The target was SULAZ_1705, a bacterial protein of the UPF0235 family. The site lay along an acidic helical face and the loop after it, with a partly hydrophobic patch of strands alongside.

Target sequence: MRIKVKVKPGSSKNEVKKIEENFYEVRCTTIPEKGKANDKVIELMSEYLDVPKSRIKIIKGHSSREKEIEIE

The starting binder, an antibody Fv: VH: QVQLVQSGAEVKKPGSSVKVSCKASGGTFSTSIIHWVRQAPGQGLEYLGYIVLLINFINYNEKFKGRVTITADKSTSTAYMELSSLRSEDTAVYYCARRFMDESAIEHLYWGQGTMVTVSS VL: DVVMTQSPLSLPVTLGQPASISCRSSQSLLDSNGNNRLYWFQQRPGQSPRRLIYKGSNRVSGVPDRFSGSGSGTDFTLKISRVEAEDVGVYYCMQNYEDPYTFGQGTKLEIK

Co-folded model of the target and the binder:
């Protein structure tokens, strides 16, 4: 399945919430450093959605706060 | 109070299906993750699958491919697990378990009381 | 599948004495954030399981402080500092790092 995600770094808490159908906001407390932001998003999605990390891939928006994620 | 109440025990014939319900109360149902786990008599715990209600994502253990269906009804705060083509080795207690998705709730997993399903000819 | 191996499988303990249960996984459960995707559950006789420890070492709120989890990567331990009669039951480790989620075989704790 594919979902769209907007990442909000530097937030007061980690959380995932629905913005609208098939579109979610991922708040994380860390400020992404270059080359590691996507790993942090995948880890948070894995933890909060209870989905194994290996089933989560970023397929679009690798350099963007708006990403498309595939969960297989 | 967070509570999960499952449907009652069932006796089934091989080849039939069973649908176990899991009614949740307390907290927000739509942000729950509902897990399904079974335990054969005298055996350990085995994972069947789960539903992530926030995103409508459903995952099944490949071992049960094609036989397990997990659904939910948000209007009644009830999750369902249906196991088809029943065999004698499917005799087990079936549990639902619920987790919330906020950071403070990750630590807790709330279990239903279990539903005994007996498959016999 | 990730294999979770517990030892011992049967653990008779004298009341008031410590108990220790080992869990080994066939692959590392340590994620890139330094969290171990490893959980401990207790199932008392005739009851549903309950979570005791999450992410390897974090005690669930309401669980007595005599329970502690430790270890990292592939080797994990659940300890009970002073066993009480209510601790009788089966203890399971579980991983949610790889699909399918898998449990250890269980360790039956008994008072001798």
């Amino acid at each position: 399945m594919r979902i769209k995600v907007k990442v909000k770094p530097g937030s007061s808490k980690n959380e995932v919430k629905k913005i609208e159908e098939n579109f979610y906001e991922v708040r994380c407390t860390t400020i992404p450093e270059k080359g590691k932001a996507n790993d942090k998003v995948i880890e948070l999605m894995s933890e909060y959605l209870d989905v194994p990390k290996s089933r989560i891939k970023i397929i679009k928006g690798h350099s963007s706060r708006e990403k498309e994620i595939e969960i297989e | 109070q967070v509570q999960l109440v499952q449907s009652g025990a069932e006796v089934k014939k091989p080849g039939s299906s069973v649908k176990v319900s899991c009614k949740a109360s307390g907290g927000t149902f739509s942000t729950s993750i509902i897990h399904w786990v079974r335990q054969a008599p005298g055996q350990g715990l085995e994972y069947l699958g789960y539903i992530v209600l926030l995103i409508n994502f459903i995952n099944y253990n490949e071992k049960f491919k094609g036989r397990v269906t997990i659904t939910a009804d948000k209007s009644t705060s009830t999750a369902y697990m249906e196991l088809s083509s029943l065999r004698s080795e499917d005799t087990a207690v079936y549990y639902c378990a619920r987790r919330f998705m906020d950071e403070s709730a990750i630590e807790h997993l709330y279990w239903g009381q279990g539903t005994m399903v007996t498959v016999s000819s | 599948d990730v294999v979770m191996t517990q030892s011992p499988l049967s653990l008779p303990v004298t009341l008031g004495q410590p108990a220790s249960i080992s869990c080994r996984s066939s692959q590392s459960l340590l994620d890139s954030n330094g969290n171990n995707r490893l959980y401990w559950f207790q199932q008392r006789p005739g009851q549903s399981p309950r979570r005791l420890i999450y992410k390897g070492s974090n005690r669930v709120s309401g669980v007595p402080d005599r329970f502690s989890g430790s270890g990292s990567g592939t080797d994990f331990t659940l300890k009970i500092s002073r066993v009480e009669a209510e601790d009788v039951g089966v203890y399971y480790c579980m991983q949610n790092y790889e699909d399918p989620y898998t449990f250890g075989q269980g360790t039956k704790l008994e008072i001798k």

Numbering is sequential along each chain. Every structure and binding outcome here came from computational prediction, and none was measured.

At the start, heavy-chain H35 and R99 and light-chain Y101 converged on target D50. CDR-H2 covered the patch around target Y24 and L49, while CDR-L1 and CDR-L2 faced target E43 and E47.

## Heavy-chain L54F

With heavy-chain L54F, computed binding stayed about level. The leucine in CDR-H2 had rested against target K18 and Y24, with a hydrogen bond from its backbone to Y24. Phenylalanine lost that bond and K18 but reached target L49, apparently an even trade. The start remained the running best.

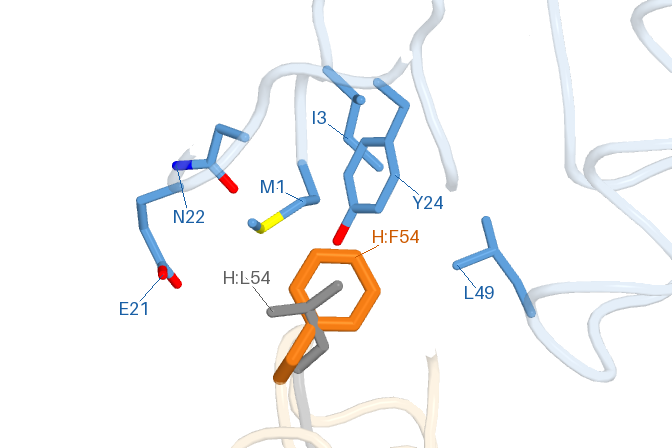
Heavy-chain L54F near target Y24 and L49, with the old binder overlaid on the new pose, the old side chain gray, the new one orange and target residues blue. Dashes in these pictures mark polar contacts in a single prediction; the text counts only contacts that most of the models share.

## Heavy-chain I55G

Heavy-chain I55G sent computed binding sharply down. This CDR-H2 isoleucine had leaned on target Y24, and the variant could not be placed reliably. Glycine removes the hydrophobic side chain and loosens the backbone, and either could have been responsible.

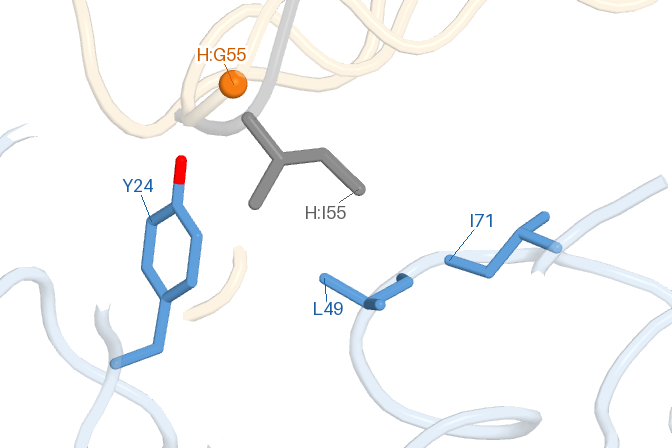
Heavy-chain I55G overlaid on the earlier pose, near target Y24, L49 and I71.

## Light-chain S32R

On making light-chain S32R in CDR-L1, computed binding went up. Serine had hydrogen-bonded to target E43, whereas arginine only grazed target D39 and K53. Elsewhere, heavy-chain E103 gained a hydrogen bond to the backbone of target N14. Positive charge may have suited the acidic helix, though these sparse contacts did not establish that. This variant became the running best.

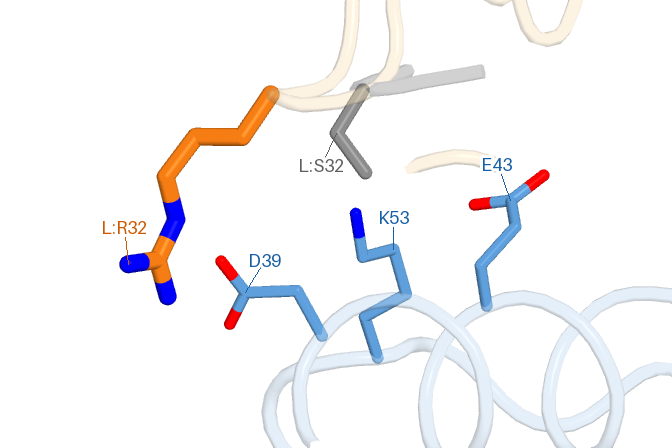
Light-chain S32R beside target D39, E43 and K53.

## Heavy-chain E103I

Heavy-chain E103I brought computed binding down. In CDR-H3, isoleucine still touched target N14, but its side chain could not reproduce glutamate's hydrogen bond to that residue's backbone. Nonpolar contact was probably a poor replacement there.

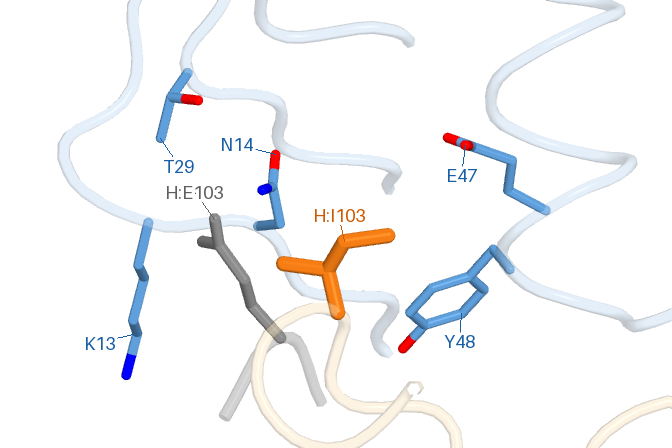
Heavy-chain E103I with target N14, E47 and Y48.

## Heavy-chain D102M

For heavy-chain D102M, computed binding went down. The CDR-H3 aspartate had only brushed target Y48, and methionine found no lasting partner, so the contacts left the loss unexplained.

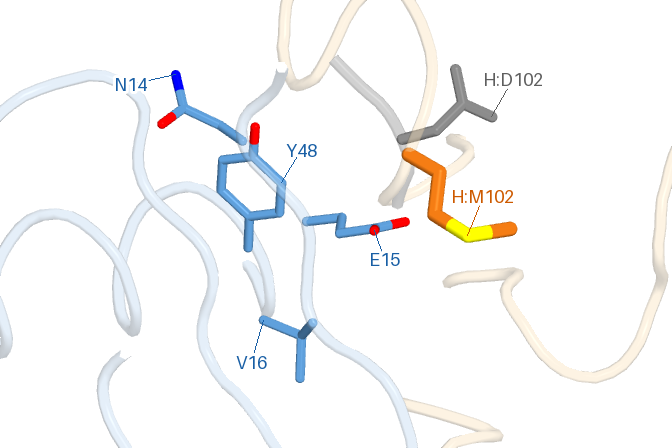
Heavy-chain D102M near target N14, V16 and Y48.

## Heavy-chain L54F with light-chain R32

When heavy-chain L54F was made on the running best, computed binding went far down. Leucine here had contacted target V16 and Y24, and phenylalanine gave no dependable model of the complex. The same substitution had been neutral earlier, so room for the ring may have depended on how the whole Fv sat.

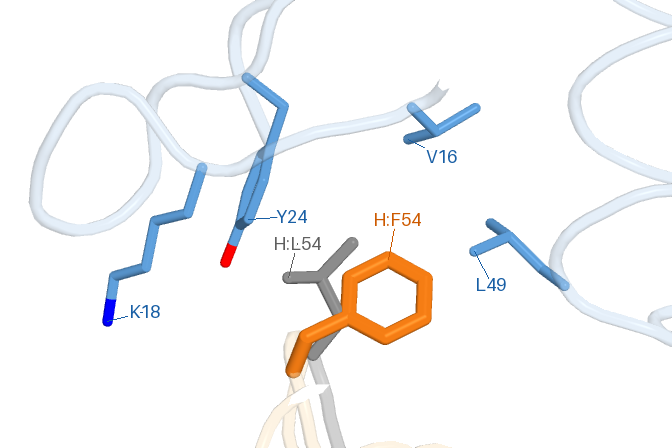
Heavy-chain L54F superimposed on the earlier pose, with target V16, K18 and Y24.

## Heavy-chain E103Y

Heavy-chain E103Y lowered computed binding. Tyrosine exchanged the bond to the target N14 backbone for packing and a hydrogen bond with target E47. Heavy-chain L54 also lost its backbone bond to target Y24, and the new contacts seemingly did not repay these losses.

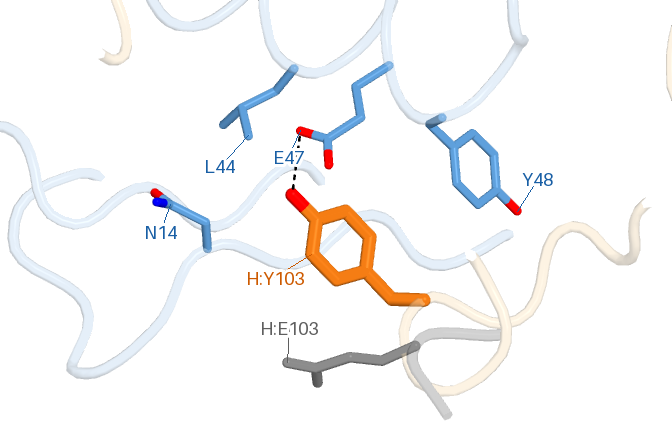
Heavy-chain E103Y near target N14 and E47, with the old binder overlaid on the new pose.

## Heavy-chain Y50K

With heavy-chain Y50K in CDR-H2, computed binding fell. Tyrosine had been only loosely in touch with target D50, V51 and P52, while lysine made a salt bridge to D50 and a hydrogen bond to its backbone. However, heavy-chain H35 stopped packing against that aspartate, and heavy-chain I33 left target L49. A long cation may have disturbed a site already served by heavy-chain R99.

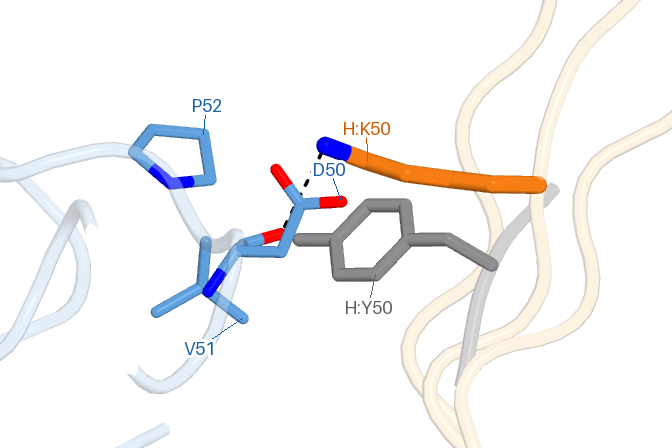
Heavy-chain Y50K beside target D50, V51 and P52.

## Heavy-chain L54V

Heavy-chain L54V left computed binding essentially unchanged. Valine touched target K18 in place of leucine's V16 and Y24, and nearby packing was both gained and lost. The smaller side chain seemed tolerated, but it was not carried forward.

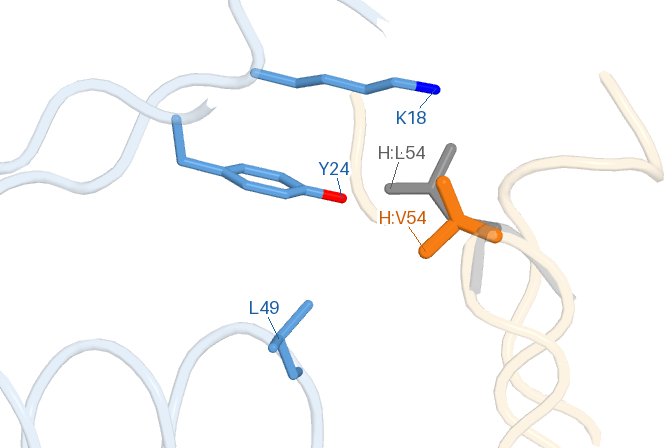
Heavy-chain L54V near target K18 and Y24, with the old binder superimposed on the new pose.

## Heavy-chain I55F

After heavy-chain I55F, computed binding went down. Phenylalanine kept isoleucine's contacts with target M1 and Y24 and added I3 and L49. Meanwhile, heavy-chain V52 lost target L49, and heavy-chain L54 and E103 lost their hydrogen bonds. Taken with the glycine variant, this suggested a place for a medium-sized hydrophobic residue.

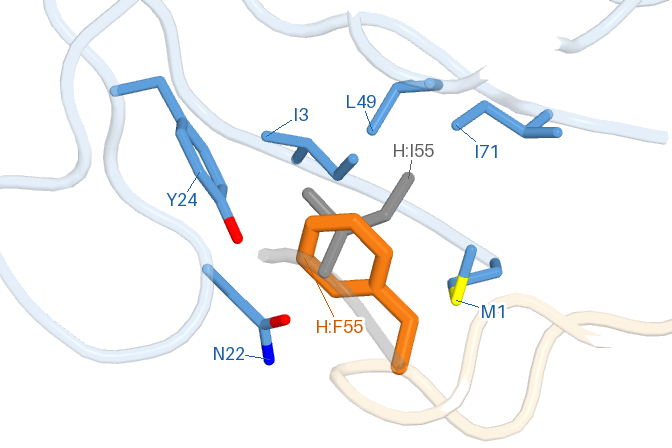
Heavy-chain I55F among target M1, I3, Y24 and L49.

## Light-chain K55N

Light-chain K55N drove computed binding steeply down. The CDR-L2 lysine had formed a salt bridge with target E47, which a short, neutral asparagine cannot make. That was the likely cost, although the variant's placement was too uncertain to interpret.

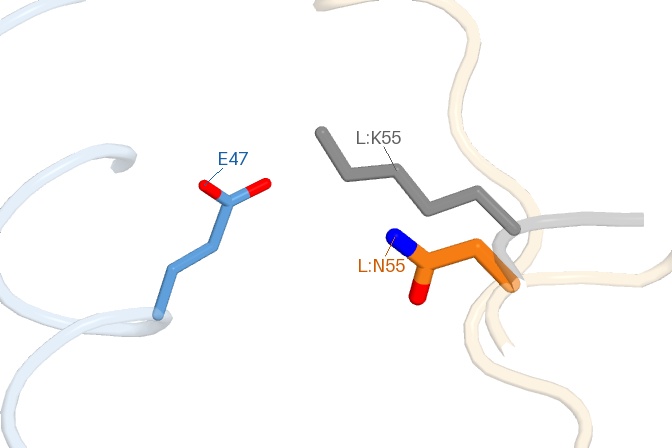
Light-chain K55N and target E47.

## Heavy-chain Y50N

With heavy-chain Y50N, computed binding went up. Asparagine replaced tyrosine's glancing contacts with a hydrogen bond to the backbone of target D50. Heavy-chain N59 settled against target P52, though CDR-H2 gave up some contact with target Y24 and M1. Lysine had also bonded to that backbone, so asparagine's advantage plausibly lay in being compact and neutral. The substitution joined light-chain S32R in the running best.

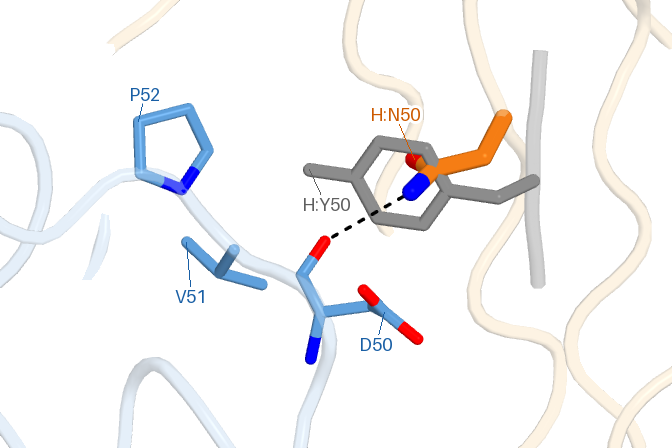
Heavy-chain Y50N next to target D50, V51 and P52.

## Light-chain D31N

Light-chain D31N took computed binding down. The CDR-L1 aspartate had sat near the like charges of target E43 and E47, and asparagine packed against E43 without that repulsion. The local chemistry therefore did not explain the result. Lost contacts between heavy-chain I106 and target E47, and between light-chain N33 and target N14, may have contributed.

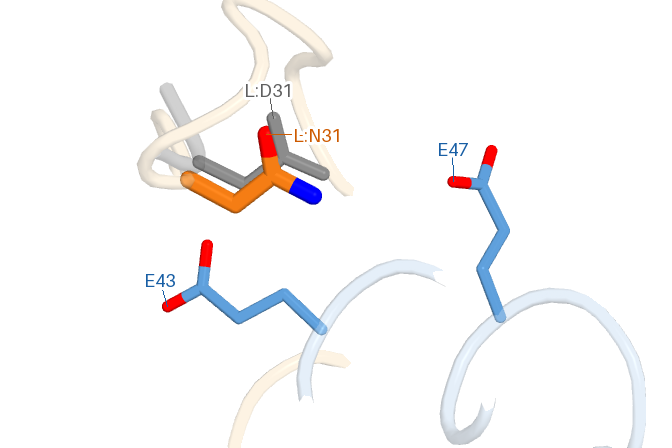
Light-chain D31N facing target E43 and E47.

## Heavy-chain E103Y with heavy-chain N50

Heavy-chain E103Y, made on the updated running best, held computed binding about steady and was not kept. Glutamate now lay near the like charge of target E15, while tyrosine contacted target V16 and Y48 and hydrogen-bonded to E47. Perhaps replacing glutamate cost less because its bond to target N14 was already gone.

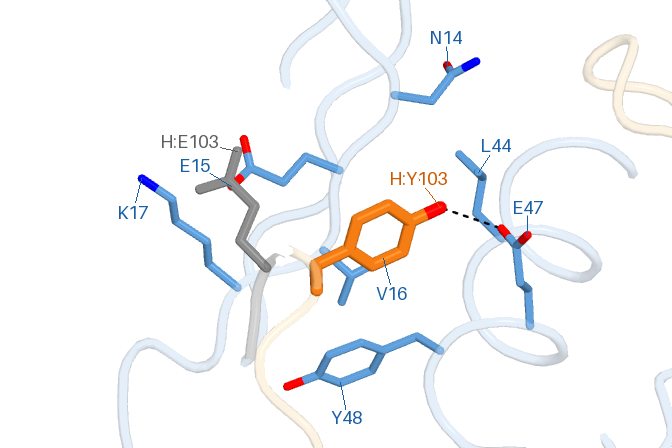
Heavy-chain E103Y among target E15, V16, E47 and Y48.

## Light-chain R37Y

For light-chain R37Y, computed binding dropped a long way. This CDR-L1 arginine had paired with target E47 and hydrogen-bonded to the backbone of target E43. No trustworthy arrangement emerged with tyrosine, probably because a rigid, neutral ring could not fill both roles.

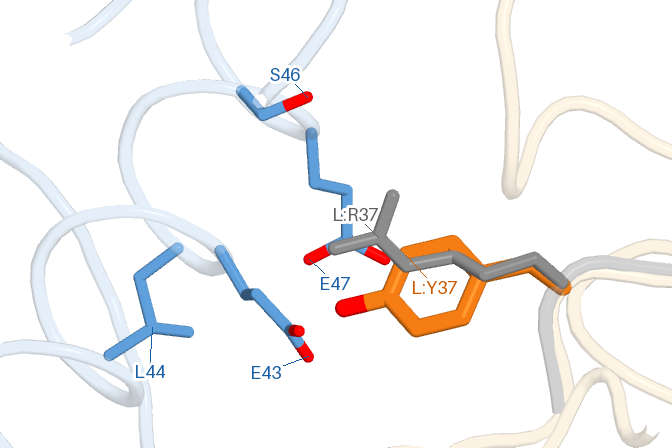
Light-chain R37Y overlaid on the earlier pose, beside target E43, S46 and E47.

## Light-chain D31K

Light-chain D31K pushed computed binding far down. Lysine might seem a natural partner for target E43 and E47, yet the prediction could not position this variant with any certainty. Since asparagine also fared worse, the aspartate may have helped organize its own loop among the nearby positive side chains.

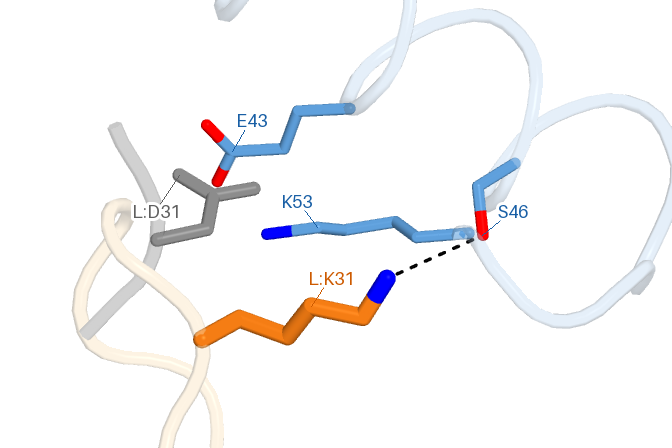
Light-chain D31K near target E43, S46 and K53.

## Heavy-chain L54E

With heavy-chain L54E, computed binding went up. Leucine had lain against target K18 and Y24. Glutamate gave up Y24 but kept K18 and formed a salt bridge with it. That charge pairing, unavailable to valine or phenylalanine, was the likely benefit, and the substitution was kept.

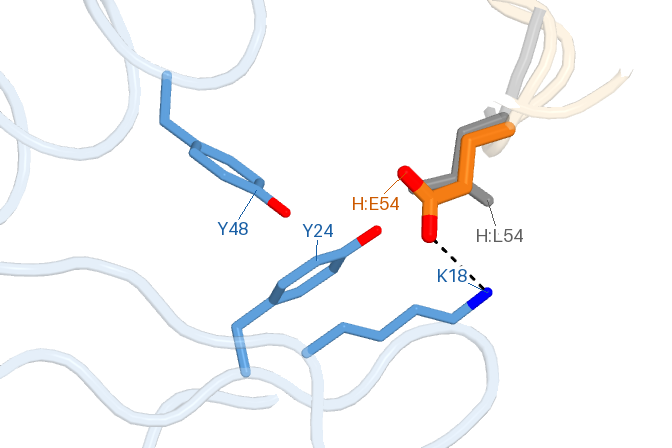
Heavy-chain L54E beside target K18, Y24 and Y48.

## The resulting design

The best design combined heavy-chain Y50N/L54E with light-chain S32R, and its computed binding was far above that of the start.

Its sequence: VH: QVQLVQSGAEVKKPGSSVKVSCKASGGTFSTSIIHWVRQAPGQGLEYLGNIVLEINFINYNEKFKGRVTITADKSTSTAYMELSSLRSEDTAVYYCARRFMDESAIEHLYWGQGTMVTVSS VL: DVVMTQSPLSLPVTLGQPASISCRSSQSLLDRNGNNRLYWFQQRPGQSPRRLIYKGSNRVSGVPDRFSGSGSGTDFTLKISRVEAEDVGVYYCMQNYEDPYTFGQGTKLEIK

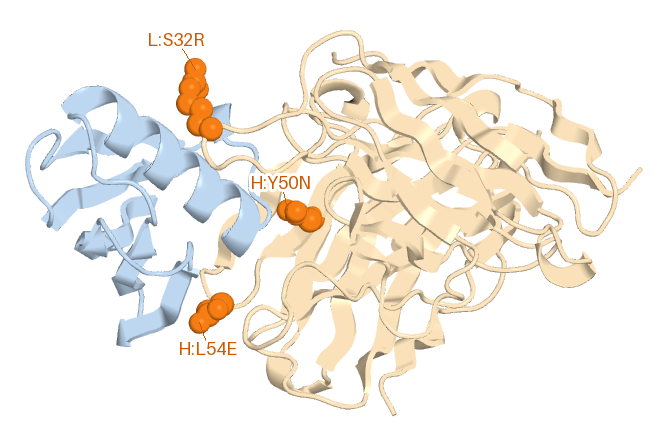
The whole final complex, with the target pale blue, the binder pale orange and side chains that differ from the start as orange spheres.

The predictions favored a polar center around target D50, held by heavy-chain H35 and R99 and light-chain Y101, none of which was varied. Beside them, a small, neutral hydrogen-bonding residue suited heavy-chain position 50. Along the acidic helix, they favored positive side chains at light-chain positions 32, 37 and 55. In the final model, light-chain R32 formed salt bridges with target D39 and E43, while light-chain R37 and K55 met target E47. Over the strands, they favored isoleucine at heavy-chain position 55 against target M1, I3 and L49, and an acid at heavy-chain position 54 opposite target K18.

They disfavored glycine at heavy-chain position 55, lysine at heavy-chain position 50 and methionine at heavy-chain position 102. Phenylalanine at heavy-chain position 54 or 55 never helped, nor did replacing heavy-chain E103. The predictions also argued for keeping both positive partners of target E47, and against neutralizing or reversing light-chain D31 merely because it sat near other acids.